# An antibody Fv against a Pseudidiomarina STAS domain

The binder covers a largely helical surface of a STAS domain-containing protein from Pseudidiomarina, where nonpolar patches lie among charged side chains and neighbouring loops.

Target sequence: MSASIAWSLENGQLVFKGELTRATVPQVWSARGQWQADSKERLVVDLAAVEHVDSAGVAMLLQLKRLLAAQQRELSLTQPSQQFKAIADVSGATELLNL

Starting Fv: VH: EVQLVESGGGLVQPGGSLRLSCAASGFTFSSFYMNWVRQAPGKGLEWVGEIENKANSYTTHYAESVKGRFTISRDDSKNSLYLQMNSLKTEDTAVYYCARLFFGYSPENPEEYGKSPWGQGTTVTVSS VL: DIVMTQTPLSLSVTPGQPASISCKSSQSDVEELLRLFLNWVLQKPGQSPQRLIYEASNRDSGVPDRFSGSGSGTDFTLKISRVEAEDVGVYYCMQELEGYTFGQGTKLEIK

Predicted starting complex, target first:
């Protein structure tokens, strides 16, 4: 079976659904221009519907945070899974992602 | 001590089949992605394929050169990784390594984060 | 697929002198992420490969501090500040984000 990921902008939040992993990150990253609307408001990323994550998924969000910071824009995450938090912790990303 | 030990290599004719095994120990095998990497005589390293962990539904990925001919599987209860090689070509002649390339997280082995063990390799020769 | 191109392919160094190996990726939509998935691997003569550097610049446990990695985007460098006899072997860069691809390898020899 092929891994999949979808995204949408719902109520001003970036919502991911499916797998946020090495298998899906290269594809979904191509849409990042659409996530970066002309706005200085905080981008909120909702992870509630992310079923699986690995270190590539955590790294993608770190890089997104860096891109937004260069635009003087903040990133926040909501509803990260226990798996996401555990990977962020062992990789030293917890503080960088304000978890 | 983390160990990866490959076996099952040998001499096979073109068009034949061979099954490689990799026995893992010293870490929680089921938590990690596992990889096969090969090295043809006198050549560099070439990635062959990957199998993800149980949490990611054991999804597999293959290099284009082997897609459709090779199948990766794992048995977490035996701490074993497998490579089924069918329709073998002379270009498949190589040392085959079992390796942990991509970072995995294991709550039982948090100290394994950021480590990348490789086995000693097993030799496959495809020749008439 | 992302192609990793190493230069030089062969390097002969007097002990105690520095060495530098370049790794350049082909252009891709994911090149902004690549630094986080860029590794350096050493294969010593007669041995299995072993990783030296991950995330472009982090040394694996037990790797001497004379090894350093750097770079971002498409251009990455491995440096050895003072080459020792034990450093001989073939050095590969490898990216692990969009498939896995290795550079061609750089053979380091002692002069």
């Amino acid at each position: 079976m092929s891994a999949s990921i979808a995204w949408s902008l719902e109520n001003g939040q970036l919502v991911f659904k499916g797998e946020l992993t090495r298998a899906t990150v290269p594809q979904v990253w191509s849409a990042r221009g659409q996530w970066q609307a002309d706005s200085k408001e905080r981008l909120v990323v909702d992870l509630a519907a992310v079923e699986h994550v690995d270190s590539a998924g955590v790294a993608m969000l770190l890089q997104l945070k860096r891109l937004l910071a260069a635009q003087q824009r903040e990133l926040s995450l909501t509803q990260p899974s226990q798996q996401f938090k555990a990977i962020a912790d062992v990789s030293g990303a917890t503080e960088l992602l304000n978890l | 001590e983390v160990q990866l030990v490959e076996s099952g290599g040998g001499l096979v004719q073109p068009g034949g089949s061979l099954r490689l095994s990799c026995a893992a120990s010293g870490f929680t095998f089921s938590s990690f992605y596992m990889n096969w990497v090969r090295q043809a005589p006198g050549k560099g390293l070439e990635w062959v394929g990957e199998i993800e962990n149980k949490a990611n539904s054991y999804t597999t990925h293959y290099a284009e050169s082997v897609k459709g001919r090779f199948t990766i599987s794992r048995d977490d209860s035996k701490n074993s990784l497998y490579l089924q090689m069918n329709s073998l070509k002379t270009e498949d002649t190589a040392v085959y390594y079992c390796a942990r390339l991509f970072f995995g997280y294991s709550p039982e082995n948090p100290e394994e984060y950021g480590k990348s063990p490789w086995g000693q390799g097993t030799t496959v020769t495809v020749s008439s | 697929d992302i192609v990793m191109t190493q230069t030089p392919l062969s390097l002969s160094v007097t002990p105690g002198q520095p060495a530098s190996i370049s790794c350049k990726s082909s252009q891709s939509d994911v090149e902004e992420l690549l630094r986080l998935f860029l590794n350096w691997v050493l294969q010593k003569p007669g041995q299995s490969p072993q990783r030296l550097i991950y995330e472009a610049s982090n040394r694996d446990s037990g790797v001497p501090d004379r090894f350093s990695g750097s770079g971002s985007g498409t251009d990455f460098t491995l440096k050895i500040s003072r080459v020792e006899a034990e450093d001989v072997g073939v050095y590969y860069c490898m990216q692990e984000l969009e498939g896995y691809t290795f550079g061609q390898g750089t053979k380091l020899e002692i002069k």

Numbering is sequential along each chain. Binder residues carry VH or VL, and unprefixed residues belong to the target. All structures here are predicted, and every outcome is computed from them rather than measured. Each design is built on, and compared with, the best so far, called the template.

## CDR-H3 and CDR-L1 on the helices

With VH Y105F/VL L33D, the complex is predicted to form far less readily. In the template, VH Y105 rests on A86, I87 and V90, and VL L33 on W29 and Q63. The variant cannot be placed reliably. Putting a charge against W29 may cost more than removing a hydroxyl, but neither substitution is tested alone.

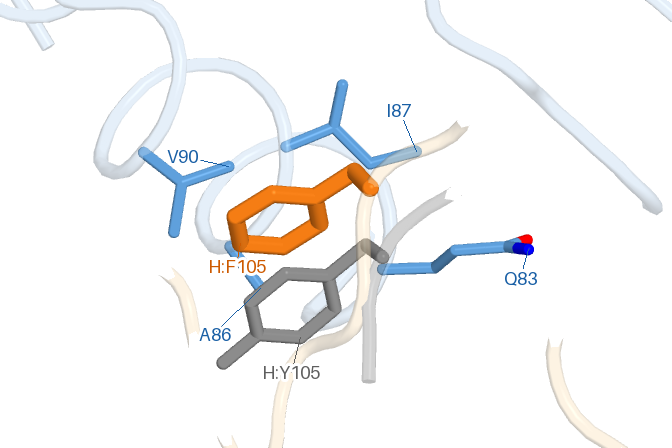
VH Y105F, overlaid on the template's pose near A86, I87 and V90, with the old side chain gray, the new one orange and target residues blue. Here and below, any dashes link polar atoms that lie close in one sampled model; the text follows the consensus of the predictions, so the two can differ.

If VH G114L/VL L36F is made, predicted binding is far better. VL F36 keeps the leucine's contact with A59 and also reaches L62, while VH L114 grazes V90 where glycine had no steady partner. The added nonpolar contact may outweigh the packing lost between VH F102 and A56 and between VH Y113 and S91. The credit cannot be divided, and both substitutions enter the template.

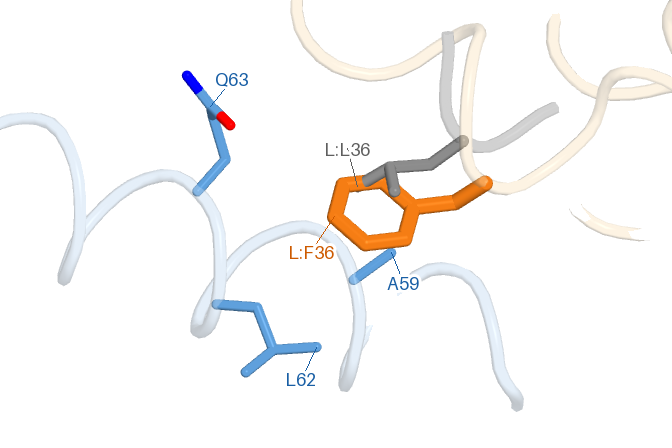
VL L36F beside A59, L62 and Q63.

Engineered into the template, VH Y113F loosens predicted binding. The tyrosine lies against S55 and V90 and hydrogen-bonds to S91. Phenylalanine lacks the hydroxyl and keeps no steady contact, though these losses need not be the cause of the decline.

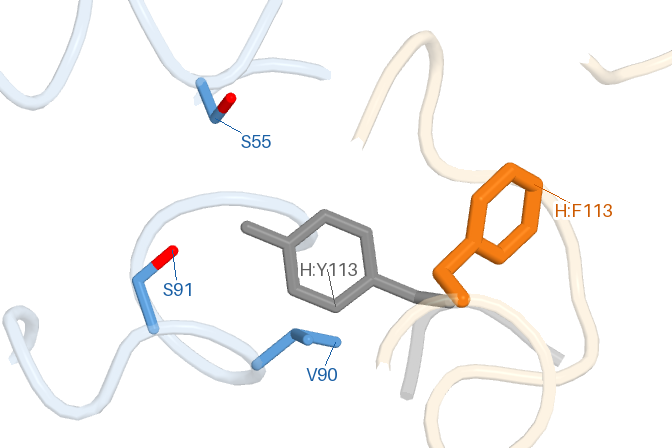
VH Y113F with S55, V90 and S91.

For predicted binding, VH F103G is beneficial. The ring only brushes S55, and glycine makes no lasting contact. Elsewhere, hydrogen bonds form from VH N56 to H52 and from VL Y100 to R22, while the VL G99 backbone loses its bond to R22. Removing a bulky, little-used side chain may let its neighbours settle. The substitution is carried forward.

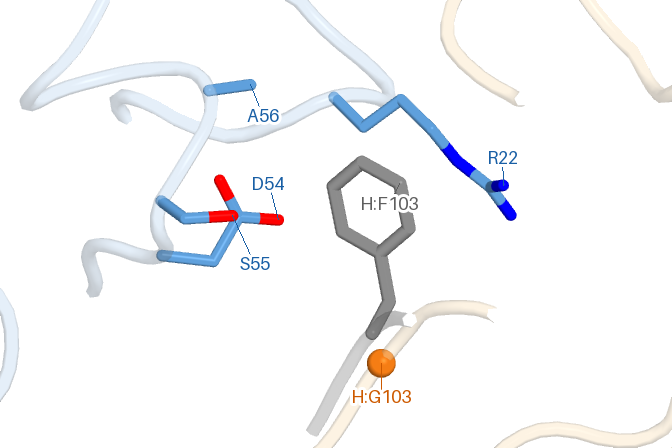
VH F103G near R22, D54, S55 and A56.

If the binder undergoes VH P110L/VL R35E, the complex is expected to form less readily. Locally, both look attractive: VH L110 packs against V90, which proline only skims, and VL E35 replaces a like-charge pairing with R66 by a salt bridge. VL F36 also reaches R66, although VH Y105 leaves V90. The contacts do not readily explain the result.

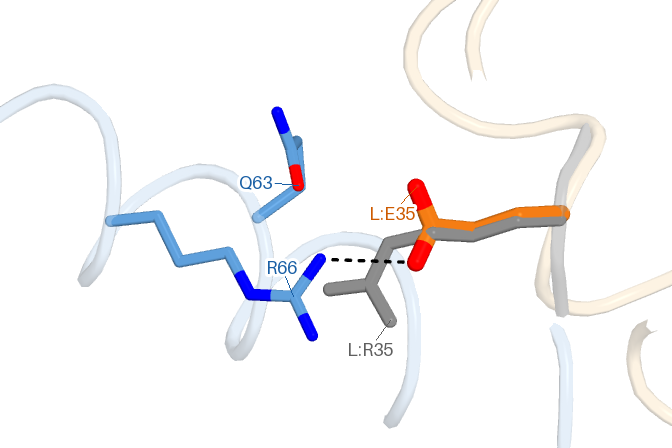
VL R35E beside Q63 and R66.

## Around R22, P26 and W29

If VL L97D is made, binding is expected to be far poorer. This CDR-L3 leucine lightly touches R22, P26 and A56, and the aspartate variant yields no trustworthy pose. A carboxylate is costly to remove from water, and the nearby arginine may not repay that cost.

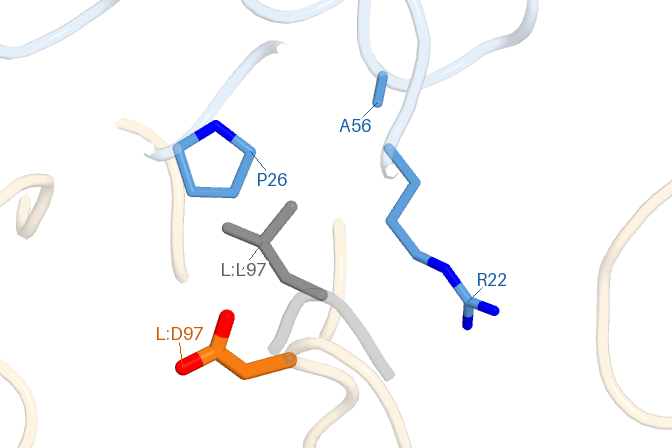
VL L97D, overlaid on the template's pose near R22, P26 and A56.

Introducing VL E32W/F37K greatly loosens modelled binding. VL E32 forms a salt bridge with R32 and lies against W29 and Q63, while VL F37 covers S55, A56 and A59. No dependable pose emerges for the variant. Losing the charge pair, placing lysine on a mostly nonpolar patch, or both could be responsible.

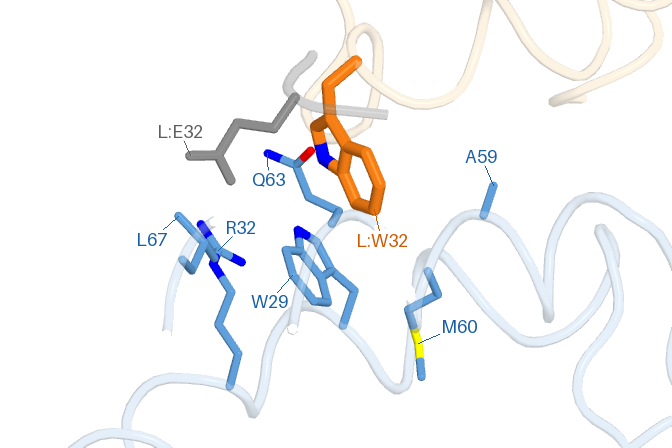
VL E32W among target residues including W29, R32 and Q63.

For predicted binding, VH E50G is very harmful. Glycine cannot replace this CDR-H2 glutamate's salt bridge with R22, and the pose shifts. VH N56 loses H52, VH Y105 loses V90, and VL D29 loses its salt bridge with R32. Such widespread changes suggest that the glutamate helps orient the whole Fv.

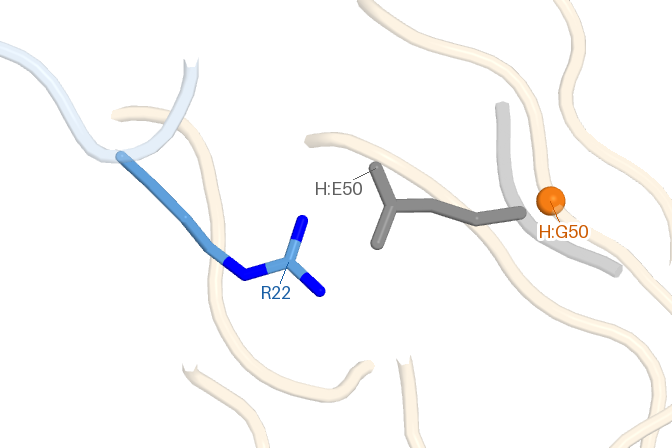
VH E50G with R22.

With VH F102D, the complex is predicted to form less readily. The phenylalanine packs against R22 and D54, whereas aspartate forms a salt bridge with R22 and a hydrogen bond to S55. VH Y33 gains a hydrogen bond to D54 and VH A55 a backbone bond to H52, while VH Y113 loses one to S55. The new polar contacts apparently cannot replace the ring's packing.

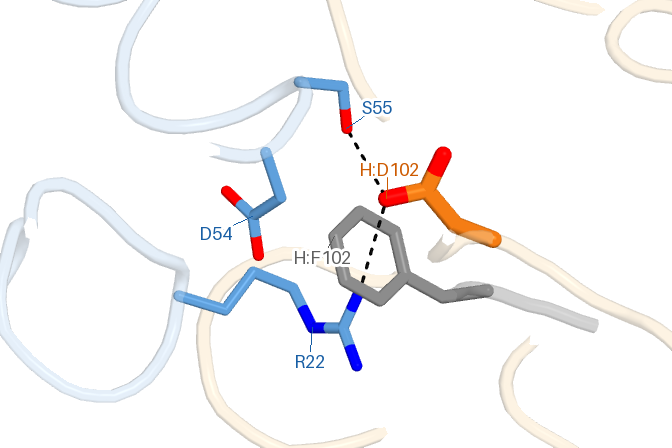
VH F102D beside R22, D54 and S55.

If VL V30M is made, computed binding is far poorer. Valine sits on P26, and methionine extends to W29 as well. However, the VL D29 salt bridge to R32, the VL E98 contact with P26 and the VH N56 bond to H52 disappear. The longer side chain may push its neighbours out of place.

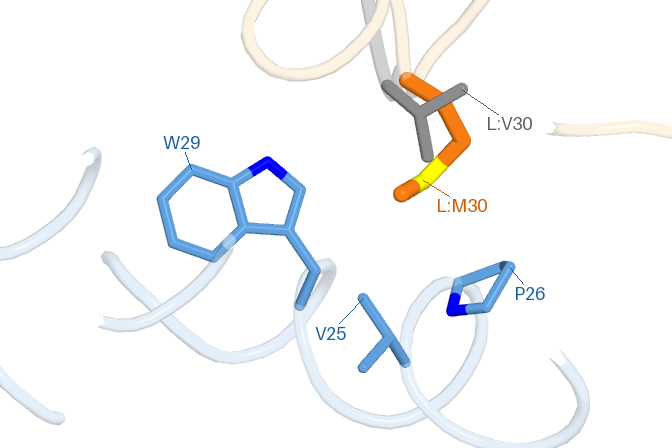
VL V30M near V25, P26 and W29.

Built into the template, VL L97E sharply loosens predicted binding. Glutamate still grazes R22 and P26, but no longer A56, and forms no salt bridge. VH F102 and VH Y113 gain contact with S55, while VH N56 loses H52, VL D29 its bridge to R32, and VL F36 its hold on L62. Both acids fare badly here, suggesting that the problem is charge more than length.

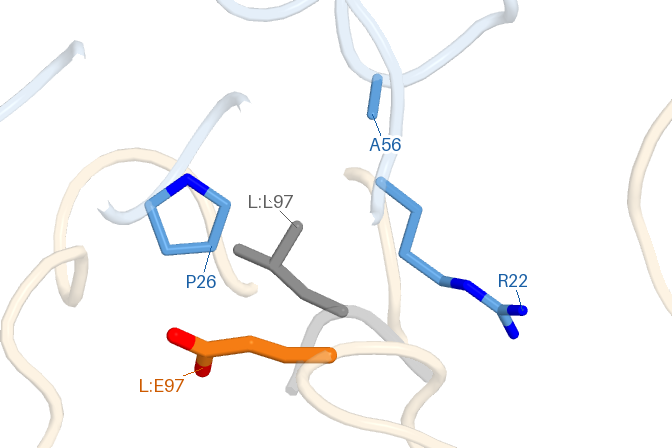
VL L97E with R22, P26 and A56.

For modelled binding, VH F102M is harmful. Methionine keeps the packing on R22 but not on D54, while VH N56 parts from H52 and VL E98 from P26. A flexible nonpolar chain seems a poor substitute for a flat ring.

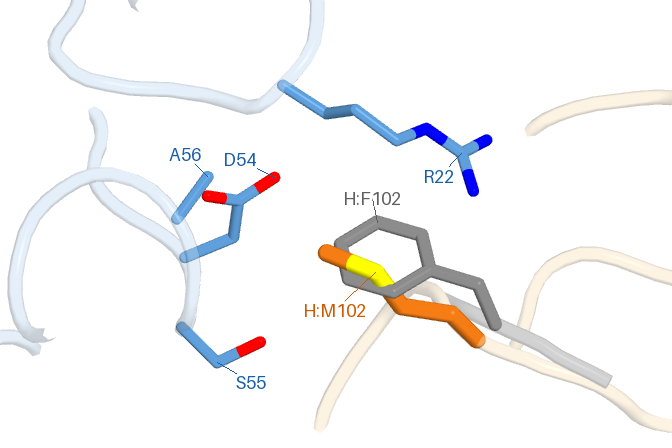
VH F102M near R22, D54, S55 and A56.

## Around S55 and the adjacent loops

If the binder undergoes VL F37L, the complex is expected to form less readily. Phenylalanine spans S55, A56 and A59, but leucine reaches only A56. VH Y113 gains contact with S55, while VH N56 loses H52 and VH Y105 loses V90. The smaller side chain probably leaves this patch underfilled.

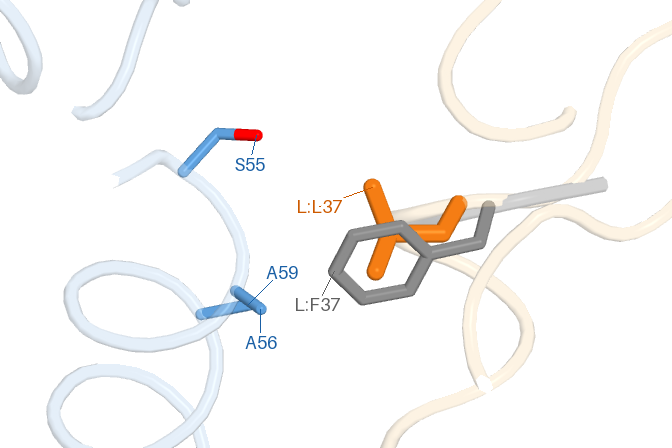
VL F37L beside S55, A56 and A59.

If VH Y113S is made, predicted binding is comparable. In this template the tyrosine hydrogen-bonds to S55 and rests on V90, whereas serine has no steady partner. VH F102 gains A56, and the hydrogen bonds from VH N56 to H52 and VL Y100 to R22 are lost. The contacts do not explain why serine is tolerated here when phenylalanine is unfavorable in the earlier template.

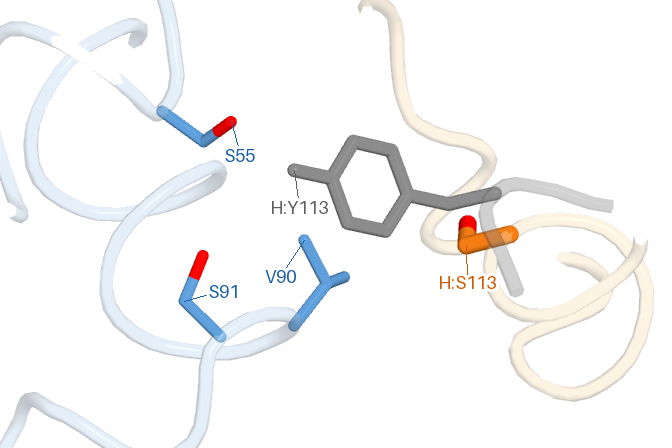
VH Y113S with S55, V90 and S91.

Placed in the template, VH F102E loosens computed binding. Glutamate packs against R22 and hydrogen-bonds to S55, but gives up D54. VH Y113 gains packing on S55, while VH N56 loses H52 and VL E98 loses P26. Every replacement tried for VH F102 forfeits the D54 contact, which suggests that spanning R22 and D54 matters.

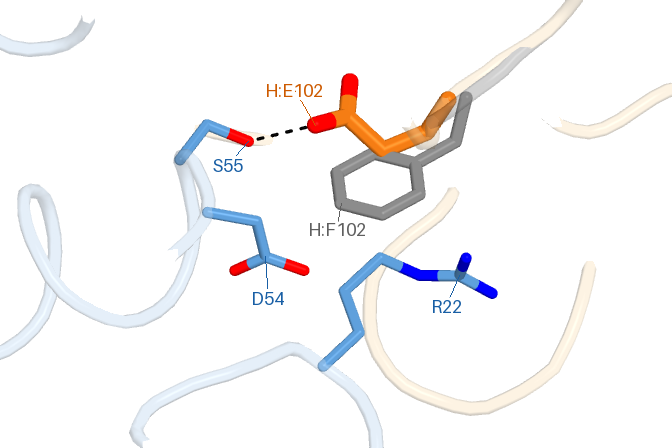
VH F102E near R22, D54 and S55.

For predicted binding, VL E96W is harmful. The backbone hydrogen bond to R22 survives, tryptophan adds packing on that arginine, and VL G99 regains its own backbone bond to it. These gains leave the outcome unexplained, although removing a negative charge near R22 might contribute.

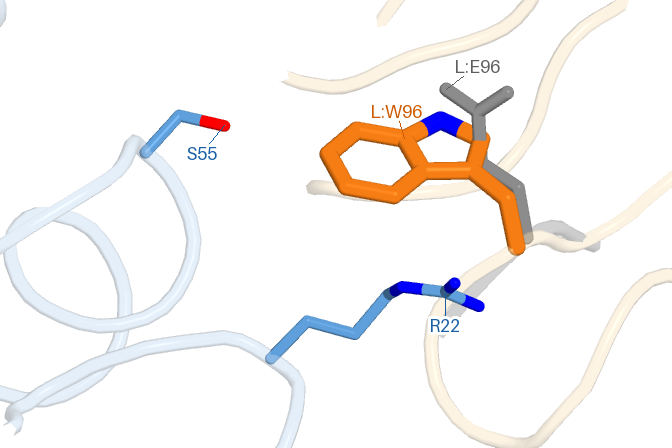
VL E96W beside R22 and S55.

With VH N56R, the complex is predicted to form more readily. This CDR-H2 position trades a hydrogen bond to H52 for a salt bridge with E19. Arginine's reach and positive charge plausibly suit this acidic loop residue, and the substitution is kept.

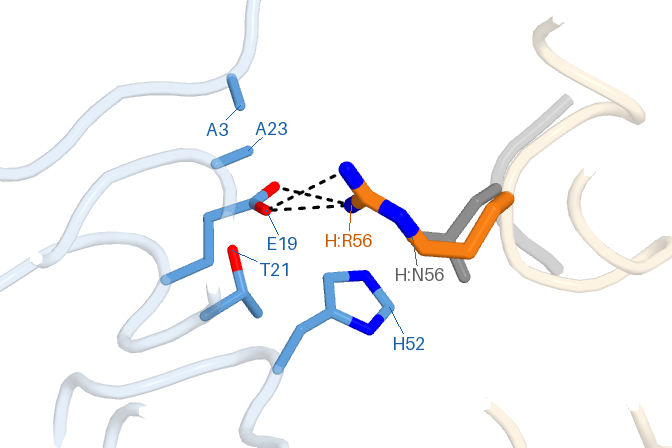
VH N56R among target residues including E19 and H52.

## The interface as a whole

The best design combines VH N56R/F103G/G114L with VL L36F. It is predicted to bind far better than the start, and its interface is modelled with confidence.

Final Fv: VH: EVQLVESGGGLVQPGGSLRLSCAASGFTFSSFYMNWVRQAPGKGLEWVGEIENKARSYTTHYAESVKGRFTISRDDSKNSLYLQMNSLKTEDTAVYYCARLFGGYSPENPEEYLKSPWGQGTTVTVSS VL: DIVMTQTPLSLSVTPGQPASISCKSSQSDVEELLRFFLNWVLQKPGQSPQRLIYEASNRDSGVPDRFSGSGSGTDFTLKISRVEAEDVGVYYCMQELEGYTFGQGTKLEIK

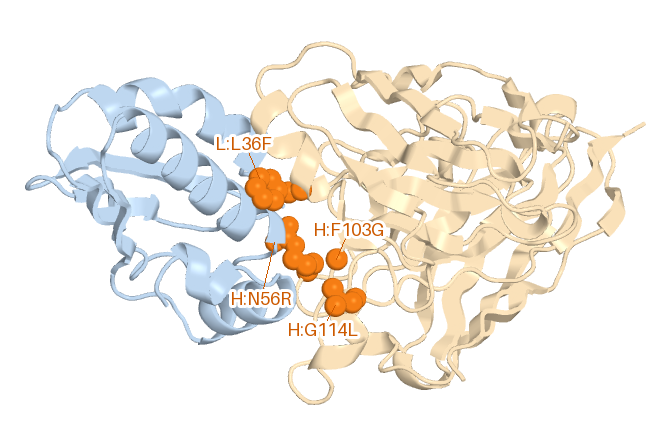
The final complex, with the target pale blue, the binder pale orange and side chains that differ from the start as orange spheres.

On the target's loops, the predictions favor complementary charges, with VH E50 facing R22 and VH R56 facing E19. They also favor an aromatic ring at VH 102 across R22 and D54, with glycine rather than another ring at VH 103.

On the helices, they favor fitted nonpolar side chains: phenylalanine at VL 37 over A56 and A59, compact valine at VL 30 on P26, and VL F36 together with VH L114. VH Y105, VL E32 and VL L33 also line this surface, but their individual contributions are untested.

The predictions argue against acids at VL 97 or VH 102, extra bulk at VL 30 or VL 96, phenylalanine at VH 113, and removal of the VH E50 side chain. They favor judging a substitution across the whole interface, since a new local contact often accompanies a poorer design.